# Substitutions in a minibinder against ribosomal-protein-alanine N-acetyltransferase

The target is a bacterial ribosomal-protein-alanine N-acetyltransferase.

Target sequence: MNKTGTRTLETSRLILRRFTIEDADDMYNNWASDPEVTEFLTWSPHPNVDFTRQLLKDWISKYEDGAYFNWVIELKENGQAIGNISVVELNEKLEAAEIGYCMSKNYWGQGIMPEALKAVMDYLFDVVNLNRVAACHDANNPKSGRVMDKAGMKLEGTLRATGKNNKGILYDKVWHSMIKSDRC

Starting binder: SLEDMSDDELLERQLELQARLRELMEAQERGVGSEEEQAERAKEIDRVVDELIEVEQERRRRQQ

This is the structural model for those sequences.
Amino acid sequence: MNKTGTRTLETSRLILRRFTIEDADDMYNNWASDPEVTEFLTWSPHPNVDFTRQLLKDWISKYEDGAYFNWVIELKENGQAIGNISVVELNEKLEAAEIGYCMSKNYWGQGIMPEALKAVMDYLFDVVNLNRVAACHDANNPKSGRVMDKAGMKLEGTLRATGKNNKGILYDKVWHSMIKSDRC
Amino acid sequence: SLEDMSDDELLERQLELQARLRELMEAQERGVGSEEEQAERAKEIDRVVDELIEVEQERRRRQQ
């Protein structure tokens, strides 16, 4: 695989780019402090913007690593950061990635996350040259599965009690993936 | 420009750029050449990556 790092990607509505420290206010206000956004995630709502800023300093420090893939989703219409999409696990032997994402609830149901996910998968397959891209979600969160379906991923199955949410409750992971041959 | 290329020409260009990128990345990983030659190769890698992203985005736009 080509370790080309996080590169700016553009879609009809979105700019997918590296985070900057100036994104901290948008991130905190638009999604990272919202308990509805974090309901099915493994991390808790951010308590204040200083927490978000410190996290972003850490994330930004990683961008020189060609194996680090983490995009803020900027909406072209208003210039706001509205979510993020990243590789949360990279298997270099298999040349495979697991994707994680989240977004402001105000933009759910508009096809925005499928649009972002398609662009990221295109980059990961066509530039980074991965063999497989996968994502999973809490079985109680079917909306995330519809995002993956709309992006062209295939349902693989459900692994029982393989996730633990931010309240310490076990949940079933539903897996979706795309492999290189699916793109023909 | 990319807008003037046929679908087949875009695919051929993508395959060409992918092969070039692989070659450049392999040489860069091995540290081939002087520090100046490695810096020049890094710039060429960036140019190839940028064009490859543009080609892929154009091909996707046509499929909508």

All structures and binding changes described here are computational predictions, not experimental observations.

## The binder's second helix

The mutant I53Y+R60Y is predicted to bind far worse than the starting design, and no reliable complex emerges. Binder Ile53 normally packs against target Arg7, Leu9 and Tyr123, while binder Arg60 forms a salt bridge with target Asp122. Tyrosine may be too bulky at 53 and cannot supply the charge at 60, so either substitution could be responsible.

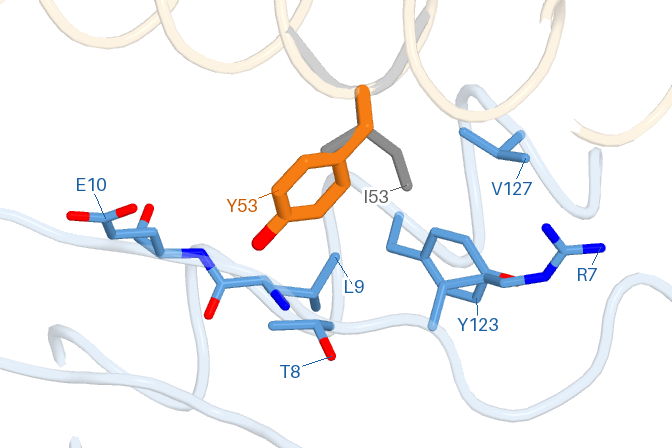
I53Y overlaid on the earlier pose near target Arg7, Leu9 and Tyr123, with the old side chain gray, the new one orange and target residues blue. Throughout, dashed lines are the polar contacts of just the one model drawn; the text goes by what most predictions agree on, which may be fewer bonds.

D50H+L52E gives a large predicted loss, also without a dependable pose. Binder Asp50 only grazes target Arg7, but binder Leu52 rests on target Val127. Putting a carboxylate against that valine, near target Asp126, is plausibly the costlier change.

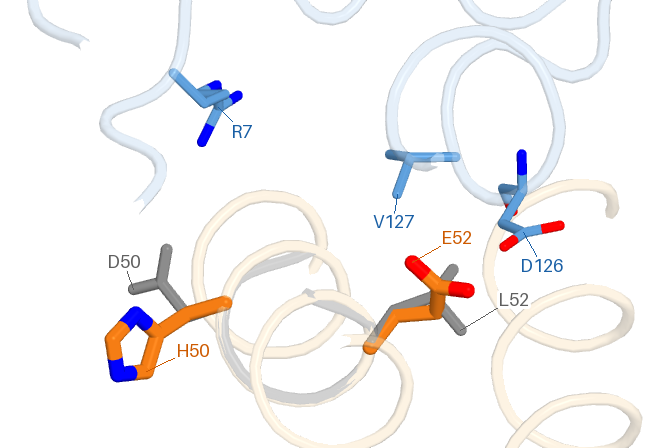
L52E and D50H overlaid on the earlier pose, with target Arg7, Asp126 and Val127.

## The target's N-terminus

R22K+M25S is predicted to bind better and becomes the parent sequence. Binder position 22 hardly reaches target Asn2 as either arginine or lysine. Binder Met25 lay against target Asn2 and Thr4, whereas Ser25 keeps the Asn2 contact and adds a hydrogen bond to it. Binder Leu21 also picks up target Thr4 and Val127. A small polar side chain may suit this polar loop and let the leucine settle, though the two substitutions are not separated.

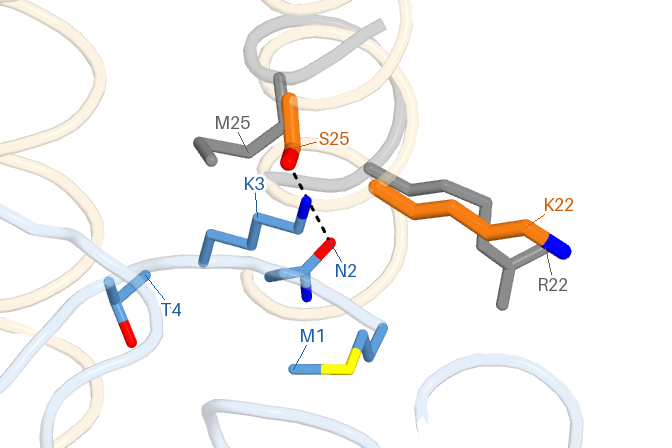
M25S and R22K beside target Met1, Asn2, Lys3 and Thr4.

## Around target Asp122, Asp126 and Arg7

With E56K+Q57E, the design scores above the parent sequence, and both substitutions carry forward. Binder Glu56 held a negative charge close to target Asp122 and Asp126. Lys56 packs on both and forms a salt bridge with Asp126, although it sits near the like-charged target Arg183. Binder Gln57 made only glancing contact in the parent, while Glu57 packs on target Glu10 and hydrogen-bonds to its backbone. Relief of repulsion and this backbone contact may both help, despite binder Leu21 losing target Thr4.

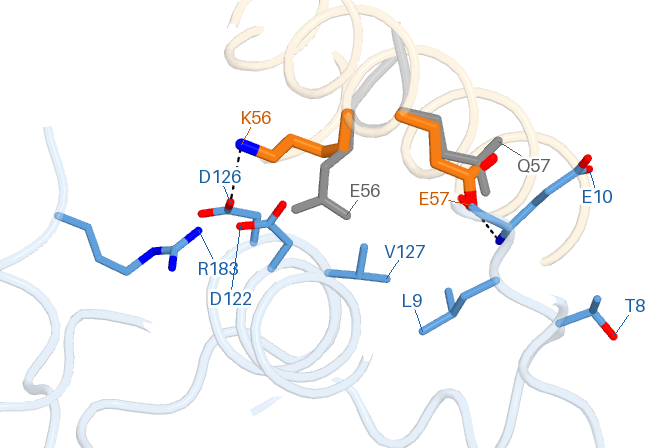
E56K and Q57E with target Glu10, Asp122, Asp126 and Arg183.

D46E+V49Q scores far below the new parent and cannot be placed with confidence. Binder Asp46 pairs with target Arg7, an interaction glutamate could preserve. Binder Val49 nestles among target Thr4, Arg7 and Val127, where a longer, polar glutamine seems the likelier source of trouble.

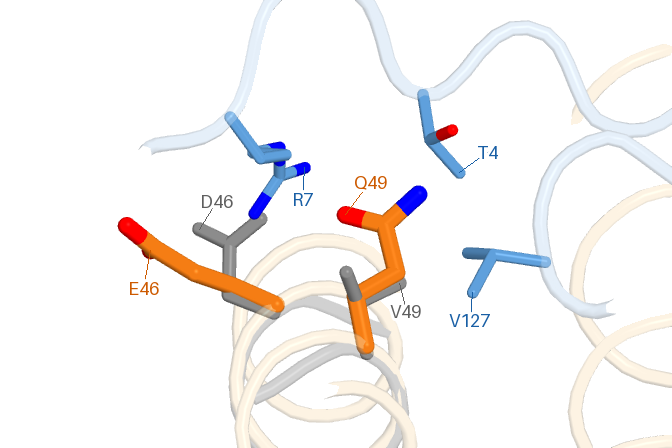
V49Q and D46E overlaid on the earlier pose, with target Thr4, Arg7 and Val127.

For D50R+L52M, the predicted loss is large. Binder Met52 still covers target Val127, as leucine did, and Arg50 finds no stable partner. Elsewhere, binder Ile53 loses target Arg7 and Leu9, and binder Glu57 stops packing on target Glu10. Binder Leu21 regains target Thr4 and binder Glu29 pairs with target Lys3, evidently without compensating. A positive charge near Arg7 might push the helix away.

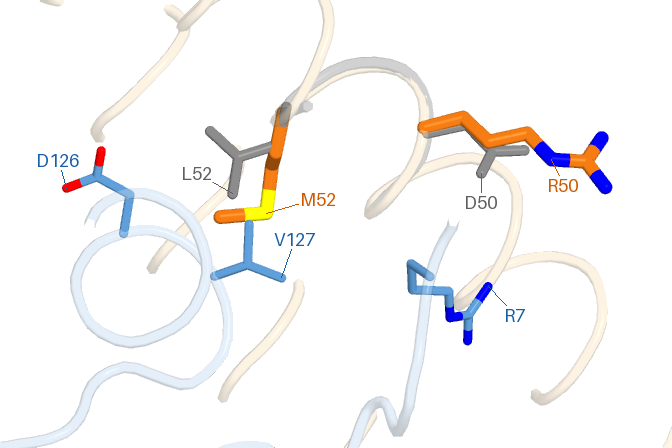
L52M and D50R near target Arg7, Asp126 and Val127.

I53G+R60I is predicted to bind much worse, with no trustworthy pose. Glycine removes the side chain that meets target Arg7, Leu9 and Tyr123, and tends to destabilize helices. In this parent, binder Arg60 hydrogen-bonds to the backbone of target Glu10, packs on target Ala119 and pairs with target Asp122. Isoleucine can make neither polar interaction, so two likely anchors go at once.

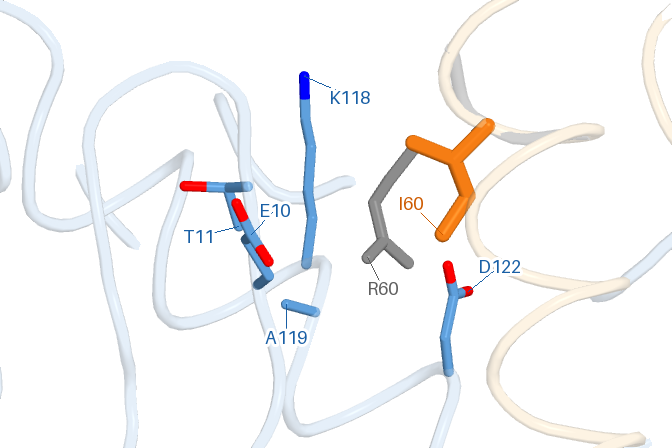
R60I overlaid on the earlier pose, with target Glu10, Ala119 and Asp122.

K56Y+E57D brings a large predicted loss. Binder Tyr56 still packs on target Asp122 and Asp126, but a hydrogen bond replaces the salt bridge to Asp126. Binder Asp57 retains the backbone bond to target Glu10, yet the shorter side chain brings its charge near that residue's carboxylate, which is probably unfavorable. Binder Asp50 gains a salt bridge with target Arg7, while binder Leu21 and Ser25 lose their packing on target Asn2.

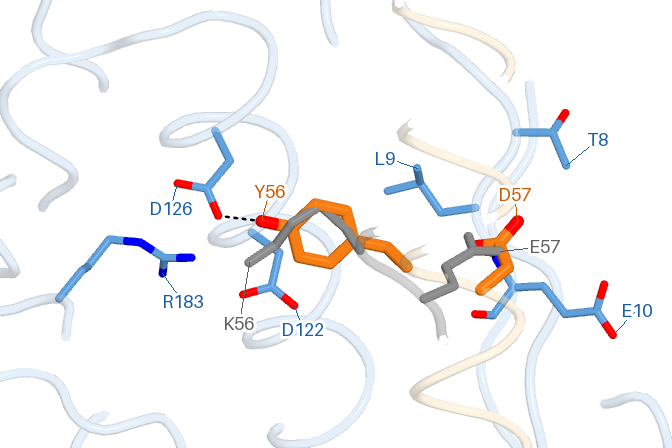
K56Y and E57D with target Glu10, Asp122, Asp126 and Arg183.

## The first helix and the binder's tail

The mutant L21P+Q64L scores well below the parent, leaving no credible complex. Binder Gln64, at the chain's end, merely brushes target Ser12. Binder Leu21 spans target Asn2 and Val127 from within the first helix. Proline would shorten that reach and disrupt helical hydrogen bonding, making it the more probable cause.

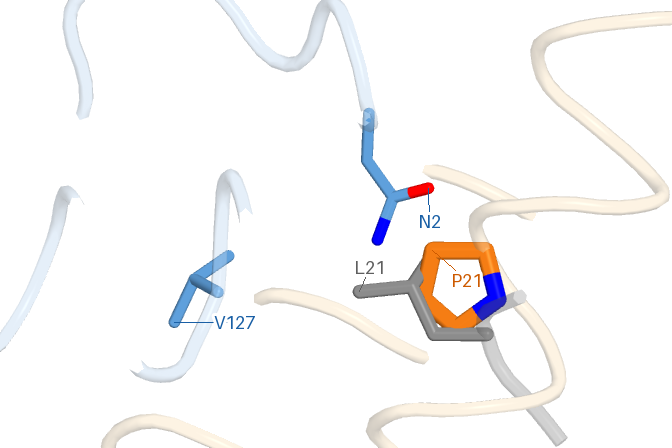
L21P near target Asn2 and Val127.

## Along the second helix's binding face

D46E+K56V yields a predicted gain and takes over as the parent sequence. Binder Glu46 keeps the salt bridge to target Arg7, which strengthens the suspicion that V49Q caused the earlier loss. Binder Val56 gives up the salt bridge with target Asp126 but still packs on it and on Asp122, and no longer puts a positive charge near target Arg183. A compact neutral side chain may suit a site flanked by both charges, although D46E could share the credit. Binder Leu21 recovers target Thr4, while binder Val49 slips off target Val127.

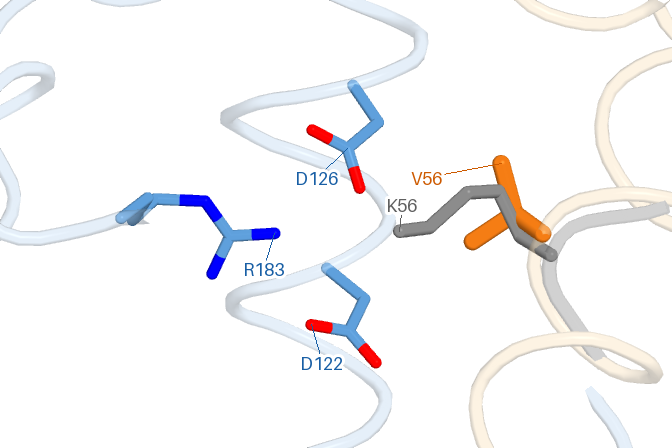
K56V with target Asp122, Asp126 and Arg183.

D50Q+I53A is predicted to bind far worse. Binder Gln50 gains a hydrogen bond to target Arg7, but Ala53 loses the packing on target Arg7, Leu9 and Tyr123 and only skims Val127. The first helix loosens too, with binder Leu21 leaving target Thr4 and Val127, and binder Ser25 no longer packing on target Asn2. The new hydrogen bond apparently cannot make up for the missing hydrophobic bulk.

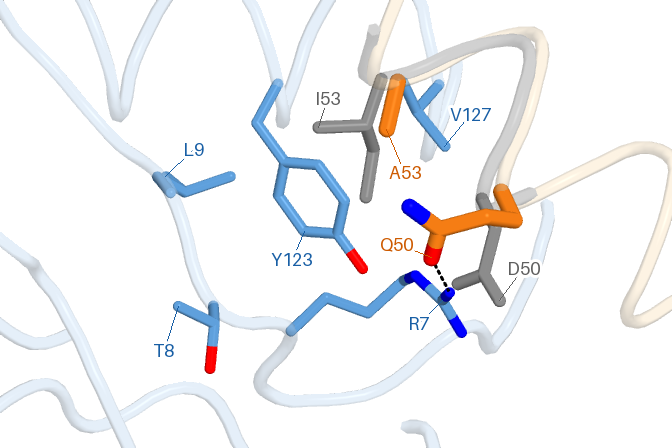
I53A and D50Q with target Arg7, Leu9, Tyr123 and Val127.

D50E+R60Y scores below the parent. Binder Glu50 makes no lasting contact, where aspartate had grazed target Arg7. Binder Tyr60 leans on target Lys118, abandoning arginine's interactions with Glu10, Ala119 and Asp122, and binder Val56 also loses Asp122. Those lost interactions probably explain the decline. Because a pose survives here with R60Y, I53Y may have been the more disruptive half of the first mutant, although the backgrounds differ.

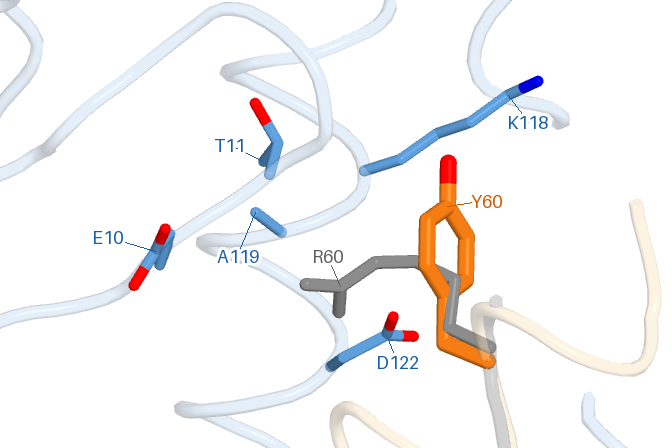
R60Y among target Glu10, Lys118, Ala119 and Asp122.

L21N+R60W produces a large predicted loss, and the binder's placement becomes uncertain. Asparagine is a poor substitute for binder Leu21 in its packing against target Asn2, Thr4 and Val127. Tryptophan at 60 is bulky and cannot form the salt bridge with target Asp122. With both helices altered, the blame cannot be apportioned.

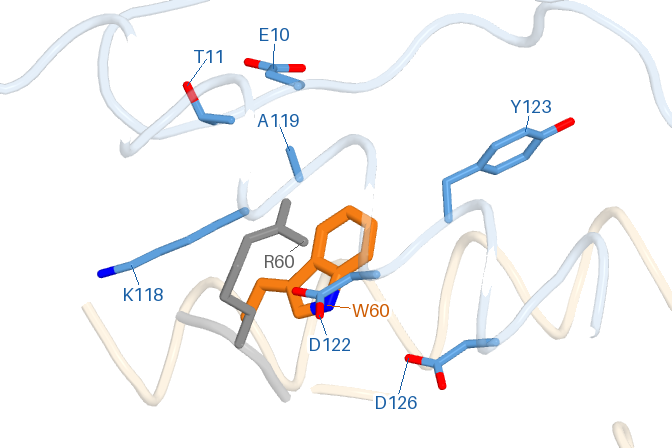
R60W with target Glu10, Ala119, Asp122 and Tyr123.

V56Q+E57Q falls far below the parent in the prediction. Binder Gln56 hydrogen-bonds to target Asp126 and the backbone of Asp122, though it loses valine's packing on Asp126, and binder Val49 regains target Val127. Binder Gln57 still touches target Glu10 but loses the backbone bond and the packing on target Leu9. That may matter, but the contacts do not readily account for so large a drop.

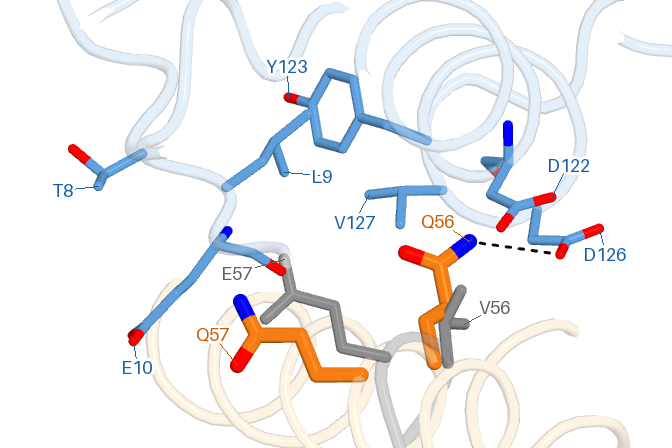
V56Q and E57Q with target Leu9, Glu10, Asp122 and Asp126.

## The first helix near target Asp126

Q18D+D50S is predicted to bind much worse. Binder Gln18 hydrogen-bonds to the backbone of target Asp126, while the shorter Asp18 scarcely reaches that residue and shares its charge. Binder Ser50 has no consistent partner. Binder Leu21 also loses target Thr4 and Val127, and binder Ser25 loses its bond to target Asn2, suggesting that Gln18 helps seat the first helix.

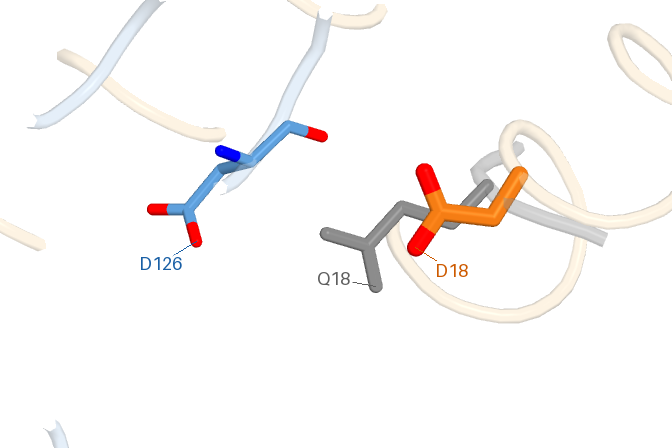
Q18D beside target Asp126.

## What the target favors

The best design carries R22K+M25S+D46E+E56V+Q57E relative to the start. It is predicted to bind far better than the starting design, with a confidently modelled interface.

Final binder: SLEDMSDDELLERQLELQARLKELSEAQERGVGSEEEQAERAKEIERVVDELIEVVEERRRRQQ

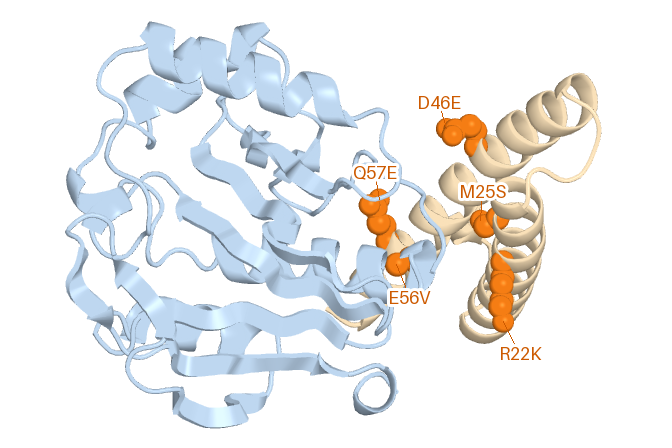
The final complex, with the target pale blue, the binder pale orange and side chains that differ from the start as orange spheres.

Since the substitutions come in pairs, preferences at single positions are inferences. The predictions favor an aliphatic core on the binder: Leu21 against target Asn2, Thr4 and Val127, Val49 against Thr4 and Arg7, Leu52 against Val127, and Ile53 against Arg7, Leu9 and Tyr123.

Around that core, they favor polar side chains with the right reach. Binder Gln18 bonds to the backbone of target Asp126, the small Ser25 bonds to target Asn2, and Glu29 pairs with target Lys3. An acid at binder position 46 pairs with target Arg7. Binder Glu57 and Arg60 both engage the backbone of target Glu10, and Arg60 also pairs with target Asp122. At binder position 56, between the target's aspartates and Arg183, compact neutral valine features in the best design.

The predictions argue against polar or charged residues in the core, proline at 21, and either shrinking or enlarging Ile53. They also disfavor replacing Arg60 with hydrophobic or aromatic residues, and putting aspartate at 18 or 57 beside the target's acids. Binder Asp50 is best left alone: it makes little contact, but every mutant that changes it scores below its parent, always alongside another substitution.